The target is an LprI family lysozyme inhibitor protein from Novosphingobium, or possibly one domain of it. Its binding site combines a helical surface with neighboring loops, and the binder is a nanobody.

Target sequence: MGPQTGNVHWGLERSECRRLSELDALLNRTYQSKMRSLSPKDRLSLRDSQRAWLAGLNESCGLGNDAKILDEATSDCFADEVRKRIAQLQQY

Starting nanobody: QVKLQESGGGLVQPGGSLRLSCASSVPISSFQPMGWYRQAPGKQRELVAGIFSSGITLYADSVKGRFTISRDDAKNTVFLQMNSLTTEDTAVYYCNARSGDGPESTDYWGQGTQVTVSS

The two are predicted to dock like this:
């Protein structure tokens, strides 16, 4: 018997989860595009900056080790921080 | 054809550790998100941990501080490091990946790997 299929995914039918997935995809595309445009030295700097940003996000929004099932407050926090980071990356 | 293959399950004593792997037949960079679920006998399947393509992670409260999800895009693999295991962690663990953007998406599941925590 395989896993249940109808009620055990990320809650991706919820508008909050769809919004978060779309923002995350944009963040990743923005980061990768910037990485491709930079010198090797600047790529290392951006990589370190992105790692630091991810660590801070996990603490600020309760993601990572303390994260719970996505709810409205967590999704709003994530969306706000990701939007800010996308803008920062575009100016990098 | 997307295929997810779990490995790393087995029998372990309480307090022990296991590392699960989920290998994908296609680049995992196209999935958003990937994660691990588990189902114990007689219970509903539950989220254990998830990871977005950016590296952002989520955990169930029951595993926080003990389990770590990670990804290696070069190897097309997602991992679950499980430490400080208890009998309550006994379950079949399933890898999940979502493909597609917007309102149409597809969930892919592996066949599962058994984790048994027993004295």
């Amino acid at each position: 018997m395989g896993p249940q299929t109808g009620n055990v995914h990320w809650g991706l039918e919820r508008s909050e989860c769809r919004r978060l997935s779309e923002l995350d995809a944009l963040l990743n595309r923005t980061y990768q595009s910037k990485m491709r445009s930079l010198s090797p030295k600047d790529r290392l700097s951006l990589r370190d900056s992105q790692r630091a940003w991810l660590a801070g996000l996990n603490e600020s929004c309760g993601l990572g080790n303390d994260a719970k099932i996505l709810d409205e407050a967590t999704s709003d926090c994530f969306a706000d921080e990701v939007r800010k980071r996308i803008a920062q990356l575009q100016q990098y | 054809q997307v295929k997810l293959q779990e490995s790393g399950g087995g029998l372990v004593q309480p307090g022990g550790s296991l590392r699960l792997s989920c290998a994908s037949s296609v680049p995992i960079s196209s999935f958003q998100p990937m994660g691990w679920y588990r189902q114990a006998p007689g219970k509903q399947r539950e989220l254990v941990a998830g990871i977005f393509s950016s590296g952002i992670t989520l955990y169930a409260d029951s595993v926080k501080g003990r389990f770590t999800i990670s990804r290696d895009d070069a190897k097309n693999t997602v991992f679950l490091q499980m430490n400080s295991l208890t009998t309550e962690d006994t379950a079949v663990y399933y890898c999940n990946a979502r493909s597609g953007d917007g309102p149409e998406s597809t969930d892919y599941w592996g066949q599962g790997t058994q984790v048994t925590v027993s004295s």

Residues are numbered sequentially along each chain, not by an antibody scheme. All structures and outcomes are computed, so every effect on binding is a prediction.

In the starting complex, binder Gln32, Ser53 and Ser54 hydrogen-bond to target Asp24, and binder Phe52 rests against it. Further along CDR2, Ile56 meets target Leu57 and Phe78, while Leu58 meets target Leu63 and Leu70.

## Trial 1: Gly50Tyr, Ile51Asp and Leu58Ala

Gly50Tyr, Ile51Asp and Leu58Ala together bring a predicted loss in complex formation. Binder Gly50 and Ile51 have no stable target contacts, whereas Leu58 touches two target leucines. The variant cannot be placed reliably on the target. Shortening Leu58 may cost hydrophobic contact, but the three effects cannot be separated.

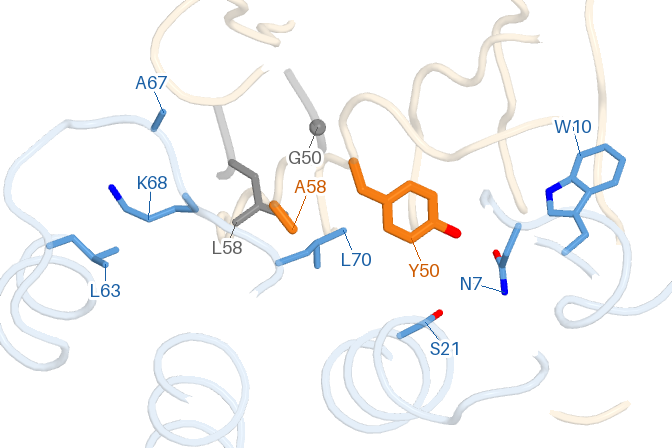
Leu58Ala and Gly50Tyr near target Trp10, Leu63 and Leu70, with old side chains gray, new ones orange and target residues blue. The close-ups each come from a single predicted structure, whose polar contacts are dashed; the text counts only contacts that most of the models share.

## Trial 2: Gly55Thr

If Gly55Thr is applied, binding is predicted to go down. Binder Gly55 only grazes target Leu54, and the threonine variant has no dependable binding mode. CDR2 may need the backbone freedom of glycine here.

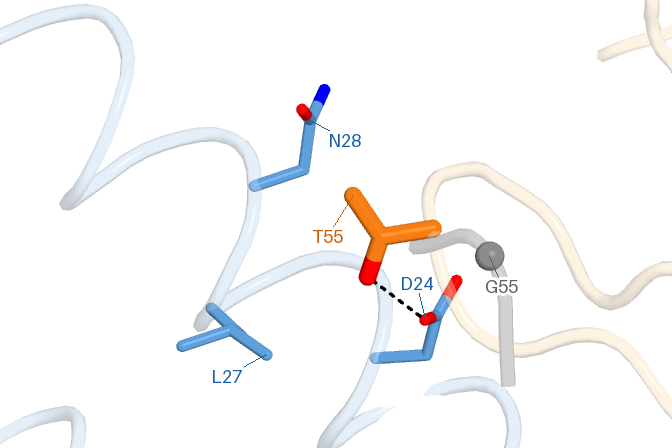
Gly55Thr with target Asp24, Leu27 and Asn28.

## Trial 3: Gly50Phe

Swapping in Gly50Phe is expected to leave the nanobody a weaker binder. The glycine has no lasting target contact to lose, and the new complex is uncertain. The ring may crowd its surroundings, which would also fit the earlier variant containing Tyr50.

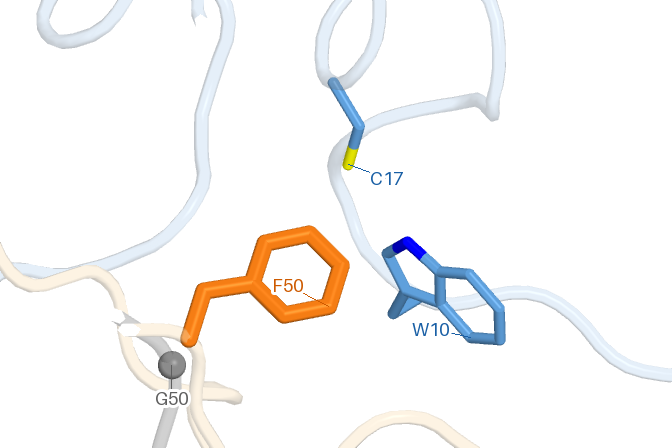
Gly50Phe with target Trp10 and Cys17.

## Trial 4: Gly35Trp

When Gly35Trp is applied, modeled binding weakens. This CDR1 glycine does not consistently touch the target, and the variant's placement is unresolved, so contacts offer no explanation. There may be too little room for tryptophan. The starting design remains the running best.

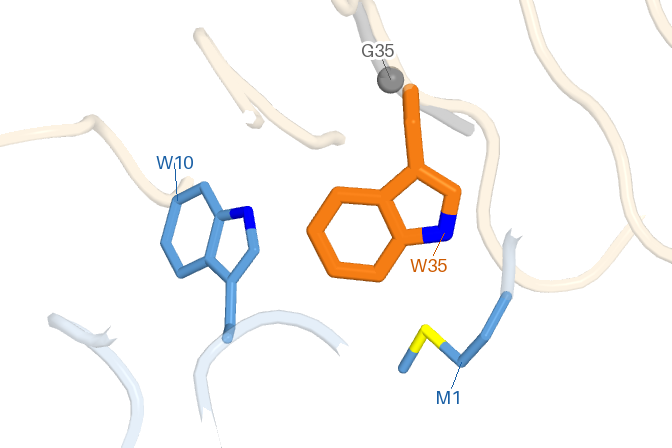
Gly35Trp with target Met1 and Trp10.

## Trial 5: Asp101Glu

For Asp101Glu, the predicted consequence is a gain in binding. Asp101 in CDR3 has no steady partner, while the longer glutamate reaches target Glu22. Binder Leu47 also picks up target Leu12. Since both glutamates are negative, the benefit probably comes from added packing rather than charge. The edit is carried forward.

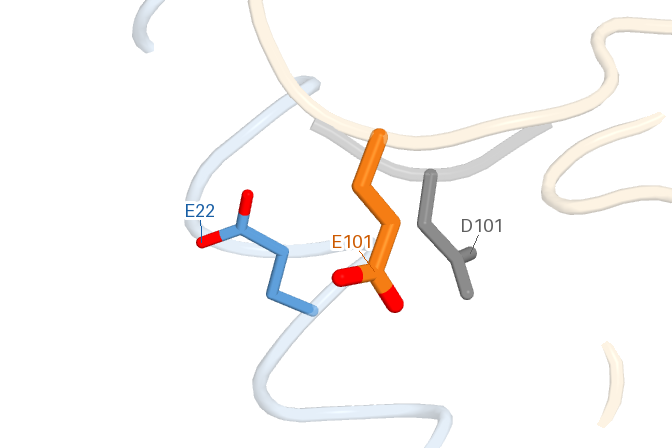
Asp101Glu with target Glu22.

## Trial 6: Phe52Asn

With Phe52Asn, predicted binding drops sharply. In the running best, the Phe52 ring lies across target Leu20, Ser21 and Asp24, whereas the variant finds no convincing position. A small polar amide probably cannot replace that broad nonpolar cover over the helix.

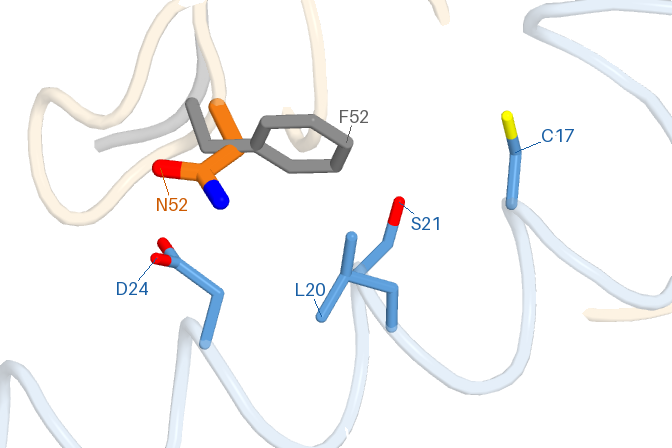
Phe52Asn, laid onto the earlier design's pose, with target Leu20, Ser21 and Asp24.

## Trial 7: Ser54Asn, Leu58Asn and Asp107Ala

Introducing Ser54Asn, Leu58Asn and Asp107Ala is expected to give a far weaker binder. Beforehand, binder Ser54 hydrogen-bonds to target Asp24, Leu58 contacts target Leu70 and Phe78, and Asp107 sits near the like-charged target Glu13. The new contacts are uncertain. Disturbing the hydrogen bonds or putting an amide in a hydrophobic patch could outweigh any relief of repulsion, but no edit is isolated.

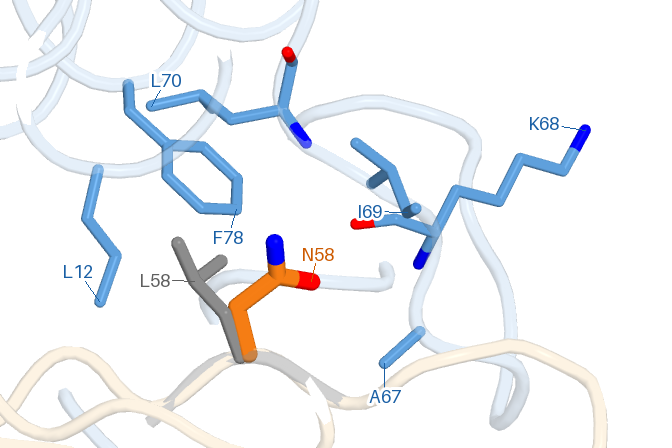
Leu58Asn, laid onto the earlier design's pose, with target Ile69, Leu70 and Phe78.

## Trial 8: Phe52Ser

When Phe52Ser is applied, the interaction is predicted to weaken. The serine touches target Trp10 and hydrogen-bonds to Asp24, but gives up the ring's contacts with Leu20 and Ser21. The binder shifts, gaining contacts with target Asn7, Leu27 and Asn28 while its Pro33 and Leu47 leave target Leu12. As with asparagine, polarity seems a poor substitute for the aromatic surface.

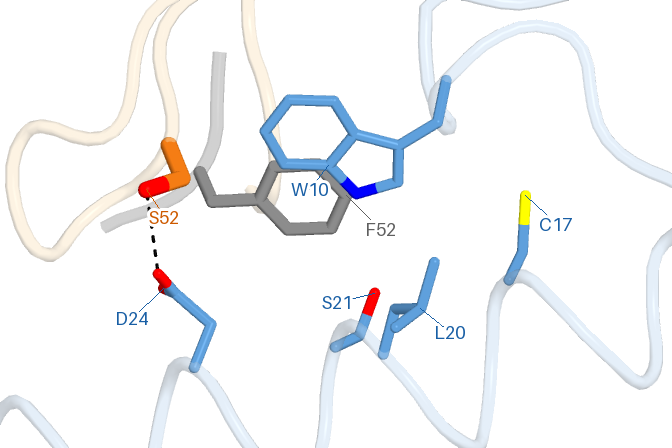
Phe52Ser with target Trp10, Leu20, Ser21 and Asp24.

## Trial 9: Glu101Arg

Glu101Arg results in a computed loss of binding. Although arginine could in principle pair with target Glu22, it makes no stable contact where the glutamate did. The pose changes, adding contacts with target Trp10 and Leu27 but separating binder Leu47 from target Leu12 and binder Tyr59 from target Ala67. An opposite charge apparently does not suffice here.

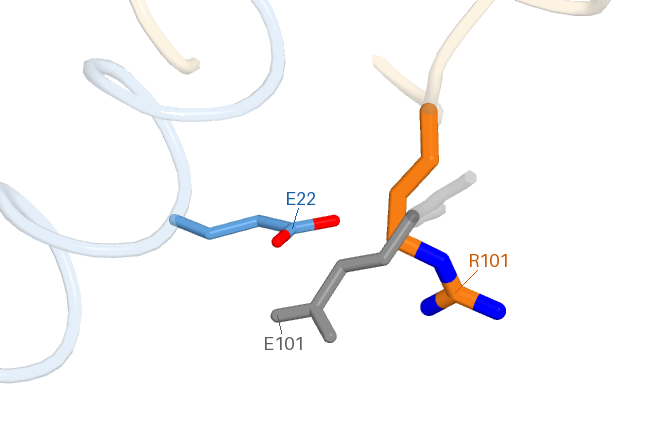
Glu101Arg with target Glu22.

## Trial 10: Gly102Leu

If Gly102Leu is introduced, binding is expected to fall. The glycine only brushes target Arg18 and Glu22, while leucine settles against Arg18. The binder moves, and although its Pro33 gains target Trp10, Gln32 loses a hydrogen bond to the target Ser21 backbone and Leu47 loses target Leu12. These losses may outweigh the local gain.

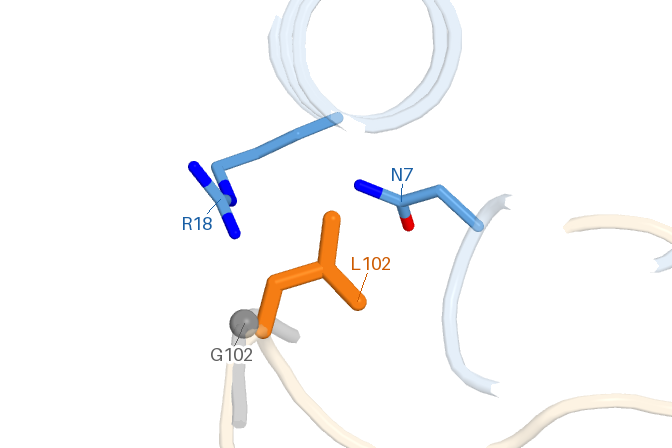
Gly102Leu with target Asn7 and Arg18, the old binder laid onto the new pose.

## Trial 11: Ile56Phe, Leu58Trp and Tyr59Trp

Swapping in Ile56Phe, Leu58Trp and Tyr59Trp leaves a much weaker predicted binder. Binder Ile56 and Leu58 originally cover target Leu57, Leu70 and Phe78, while Tyr59 touches target Ala67 and shares a backbone hydrogen bond with target Lys68. No reliable arrangement emerges for the variant. Three larger side chains may overfill this surface, though their individual effects are unknown.

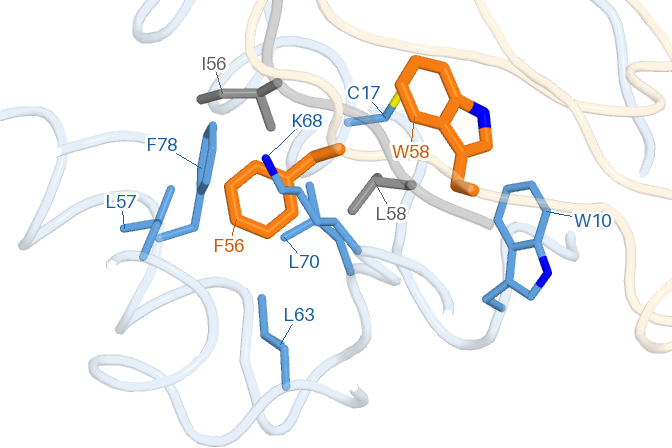
Ile56Phe and Leu58Trp with target Leu57, Leu70 and Phe78.

## Trial 12: Gln32Lys, Ser53Leu and Asp107Gly

When Gln32Lys, Ser53Leu and Asp107Gly are applied, modeled binding strengthens. Binder residue 32 trades hydrogen bonds to target Ser21 and Asp24 for contact with Ala25. Leu53 loses the serine's side-chain bond to target Asp24, keeps the backbone one and reaches target Asn28. Gly107 removes a negative charge near target Glu13.

The pose also shifts, with new contacts to target Trp10 and Leu27 and lost ones to Leu12. Better packing and reduced repulsion are both plausible causes, and no single edit can be credited. All three join Glu101 in the running best.

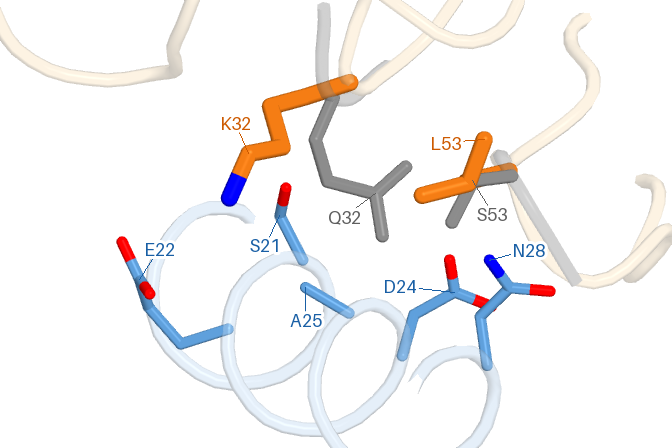
Gln32Lys and Ser53Leu with target Ser21, Asp24, Ala25 and Asn28.

## Trial 13: Pro33Val

Pro33Val yields a predicted gain in complex formation. The proline contacts target Trp10, whereas valine meets target Leu12 in an adjusted pose. Binder Tyr37 moves from target Val8 to Gly11 and Leu12, hydrogen-bonding to the Leu12 backbone, and binder Leu58 leaves target Trp10. The branched side chain may help seat this target loop against the framework. The edit is kept.

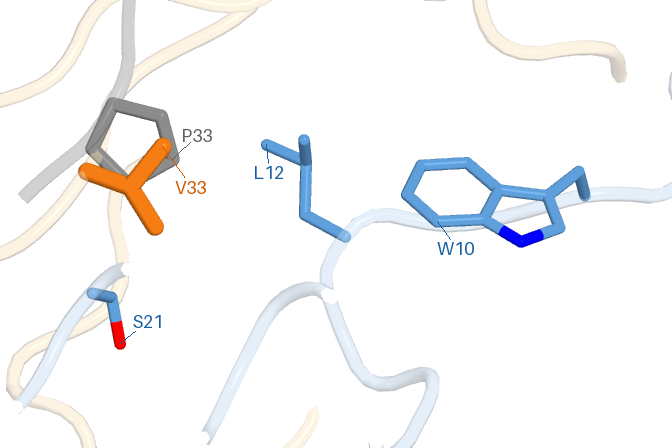
Pro33Val with target Trp10, Leu12 and Ser21.

## Trial 14: Ser54Arg

If Ser54Arg is applied, computed binding falls steeply. Binder Ser54 holds target Asp24 through both its backbone and its hydroxyl, and the arginine variant has no trustworthy placement. Despite its complementary charge, arginine is probably too long for this close arrangement. The earlier variant containing Asn54 is also consistent with a preference for serine.

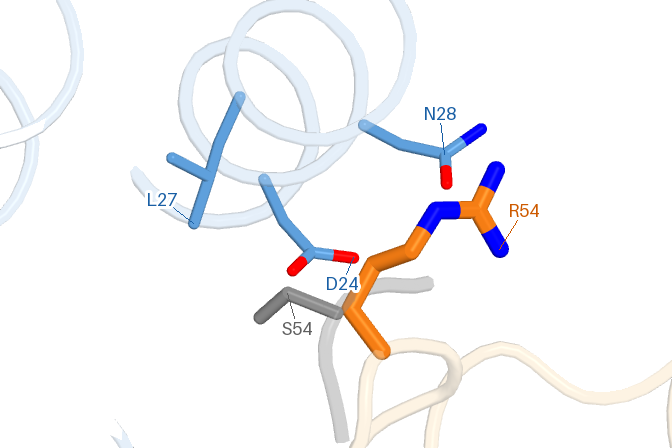
Ser54Arg with target Asp24, Leu27 and Asn28.

## Trial 15: Leu58Ile

Substituting Leu58Ile is expected to make the nanobody a stronger binder. Both isomers contact target Leu70, but binder Ile56 now also reaches target Trp53. Branching closer to the backbone may improve how this stretch of CDR2 fits the hydrophobic patch. Ile58 enters the running best.

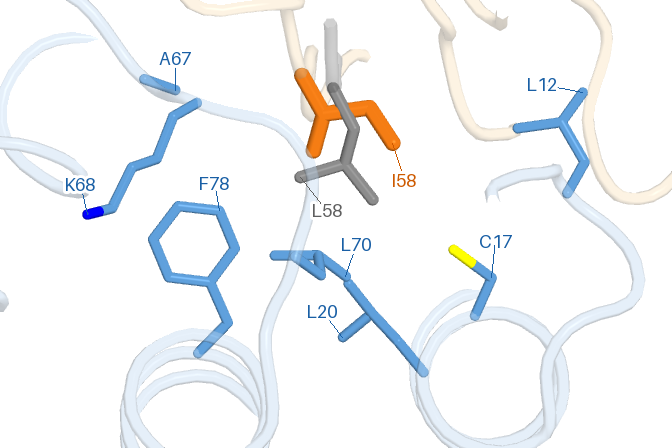
Leu58Ile with target Leu20, Leu70 and Phe78.

## Trial 16: Ile58Val

With Ile58Val, the interaction is predicted to weaken. Valine still touches target Leu70, but the backbone hydrogen bond between binder Tyr59 and target Ile69 disappears. Valine shares isoleucine's branching and is one carbon smaller, so size appears to matter as well as shape. Ile58 is retained.

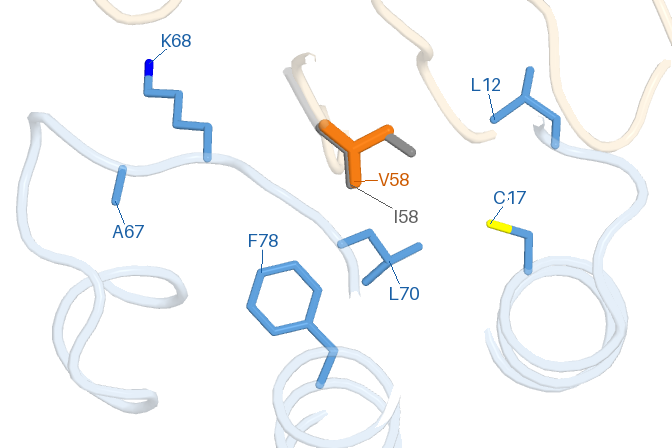
Ile58Val with target Lys68, Leu70 and Phe78.

## The overall best design

The best design comes from trial 15 and carries Gln32Lys, Pro33Val, Ser53Leu, Leu58Ile, Asp101Glu and Asp107Gly. It is predicted to bind far better than the starting nanobody, and its interface is modeled with confidence.

Final sequence: QVKLQESGGGLVQPGGSLRLSCASSVPISSFKVMGWYRQAPGKQRELVAGIFLSGITIYADSVKGRFTISRDDAKNTVFLQMNSLTTEDTAVYYCNARSGEGPESTGYWGQGTQVTVSS

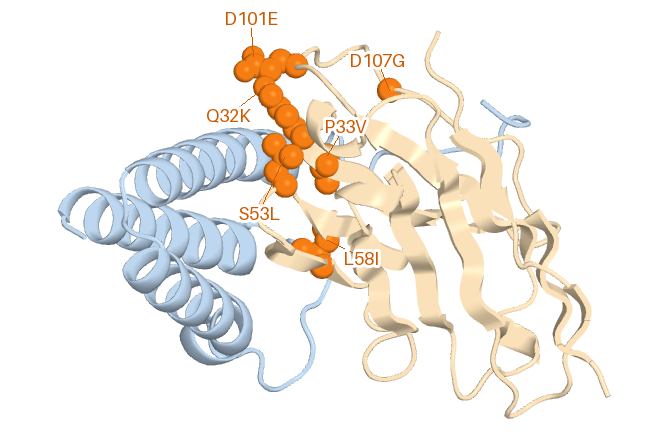
The whole final complex, with the target pale blue, the binder pale orange and side chains that differ from the start as orange spheres.

## What this target wants from a binder

The predictions favor an interface built around CDR2. An aromatic Phe52 covers target Leu20, Ser21 and Asp24, while a small Ser54 and the backbone of residue 53 hydrogen-bond to Asp24. Position 53 accepts leucine, which lies against target Ala25 and Asn28. Medium-sized aliphatic side chains suit the hydrophobic patch, with binder Ile56 on target Trp53, Leu57 and Phe78, and binder Ile58 on target Leu70. Beside them, Tyr59 pairs its backbone with target Ile69.

The models also favor nonpolar contact around target Leu12, supplied by binder Val33, Tyr37 and Leu47. Near target Glu22, glutamate is preferred at binder position 101 over aspartate or arginine, despite the like charge. Binder Lys32 forms a salt bridge with Glu22 in the final complex, and Gly107 avoids repulsion from target Glu13, though neither edit is tested alone.

The predictions disfavor larger residues in place of binder glycines 35, 50, 55 and 102, small polar residues at 52, arginine at 54, trimming Ile58 to valine, and enlarging 56, 58 and 59 together.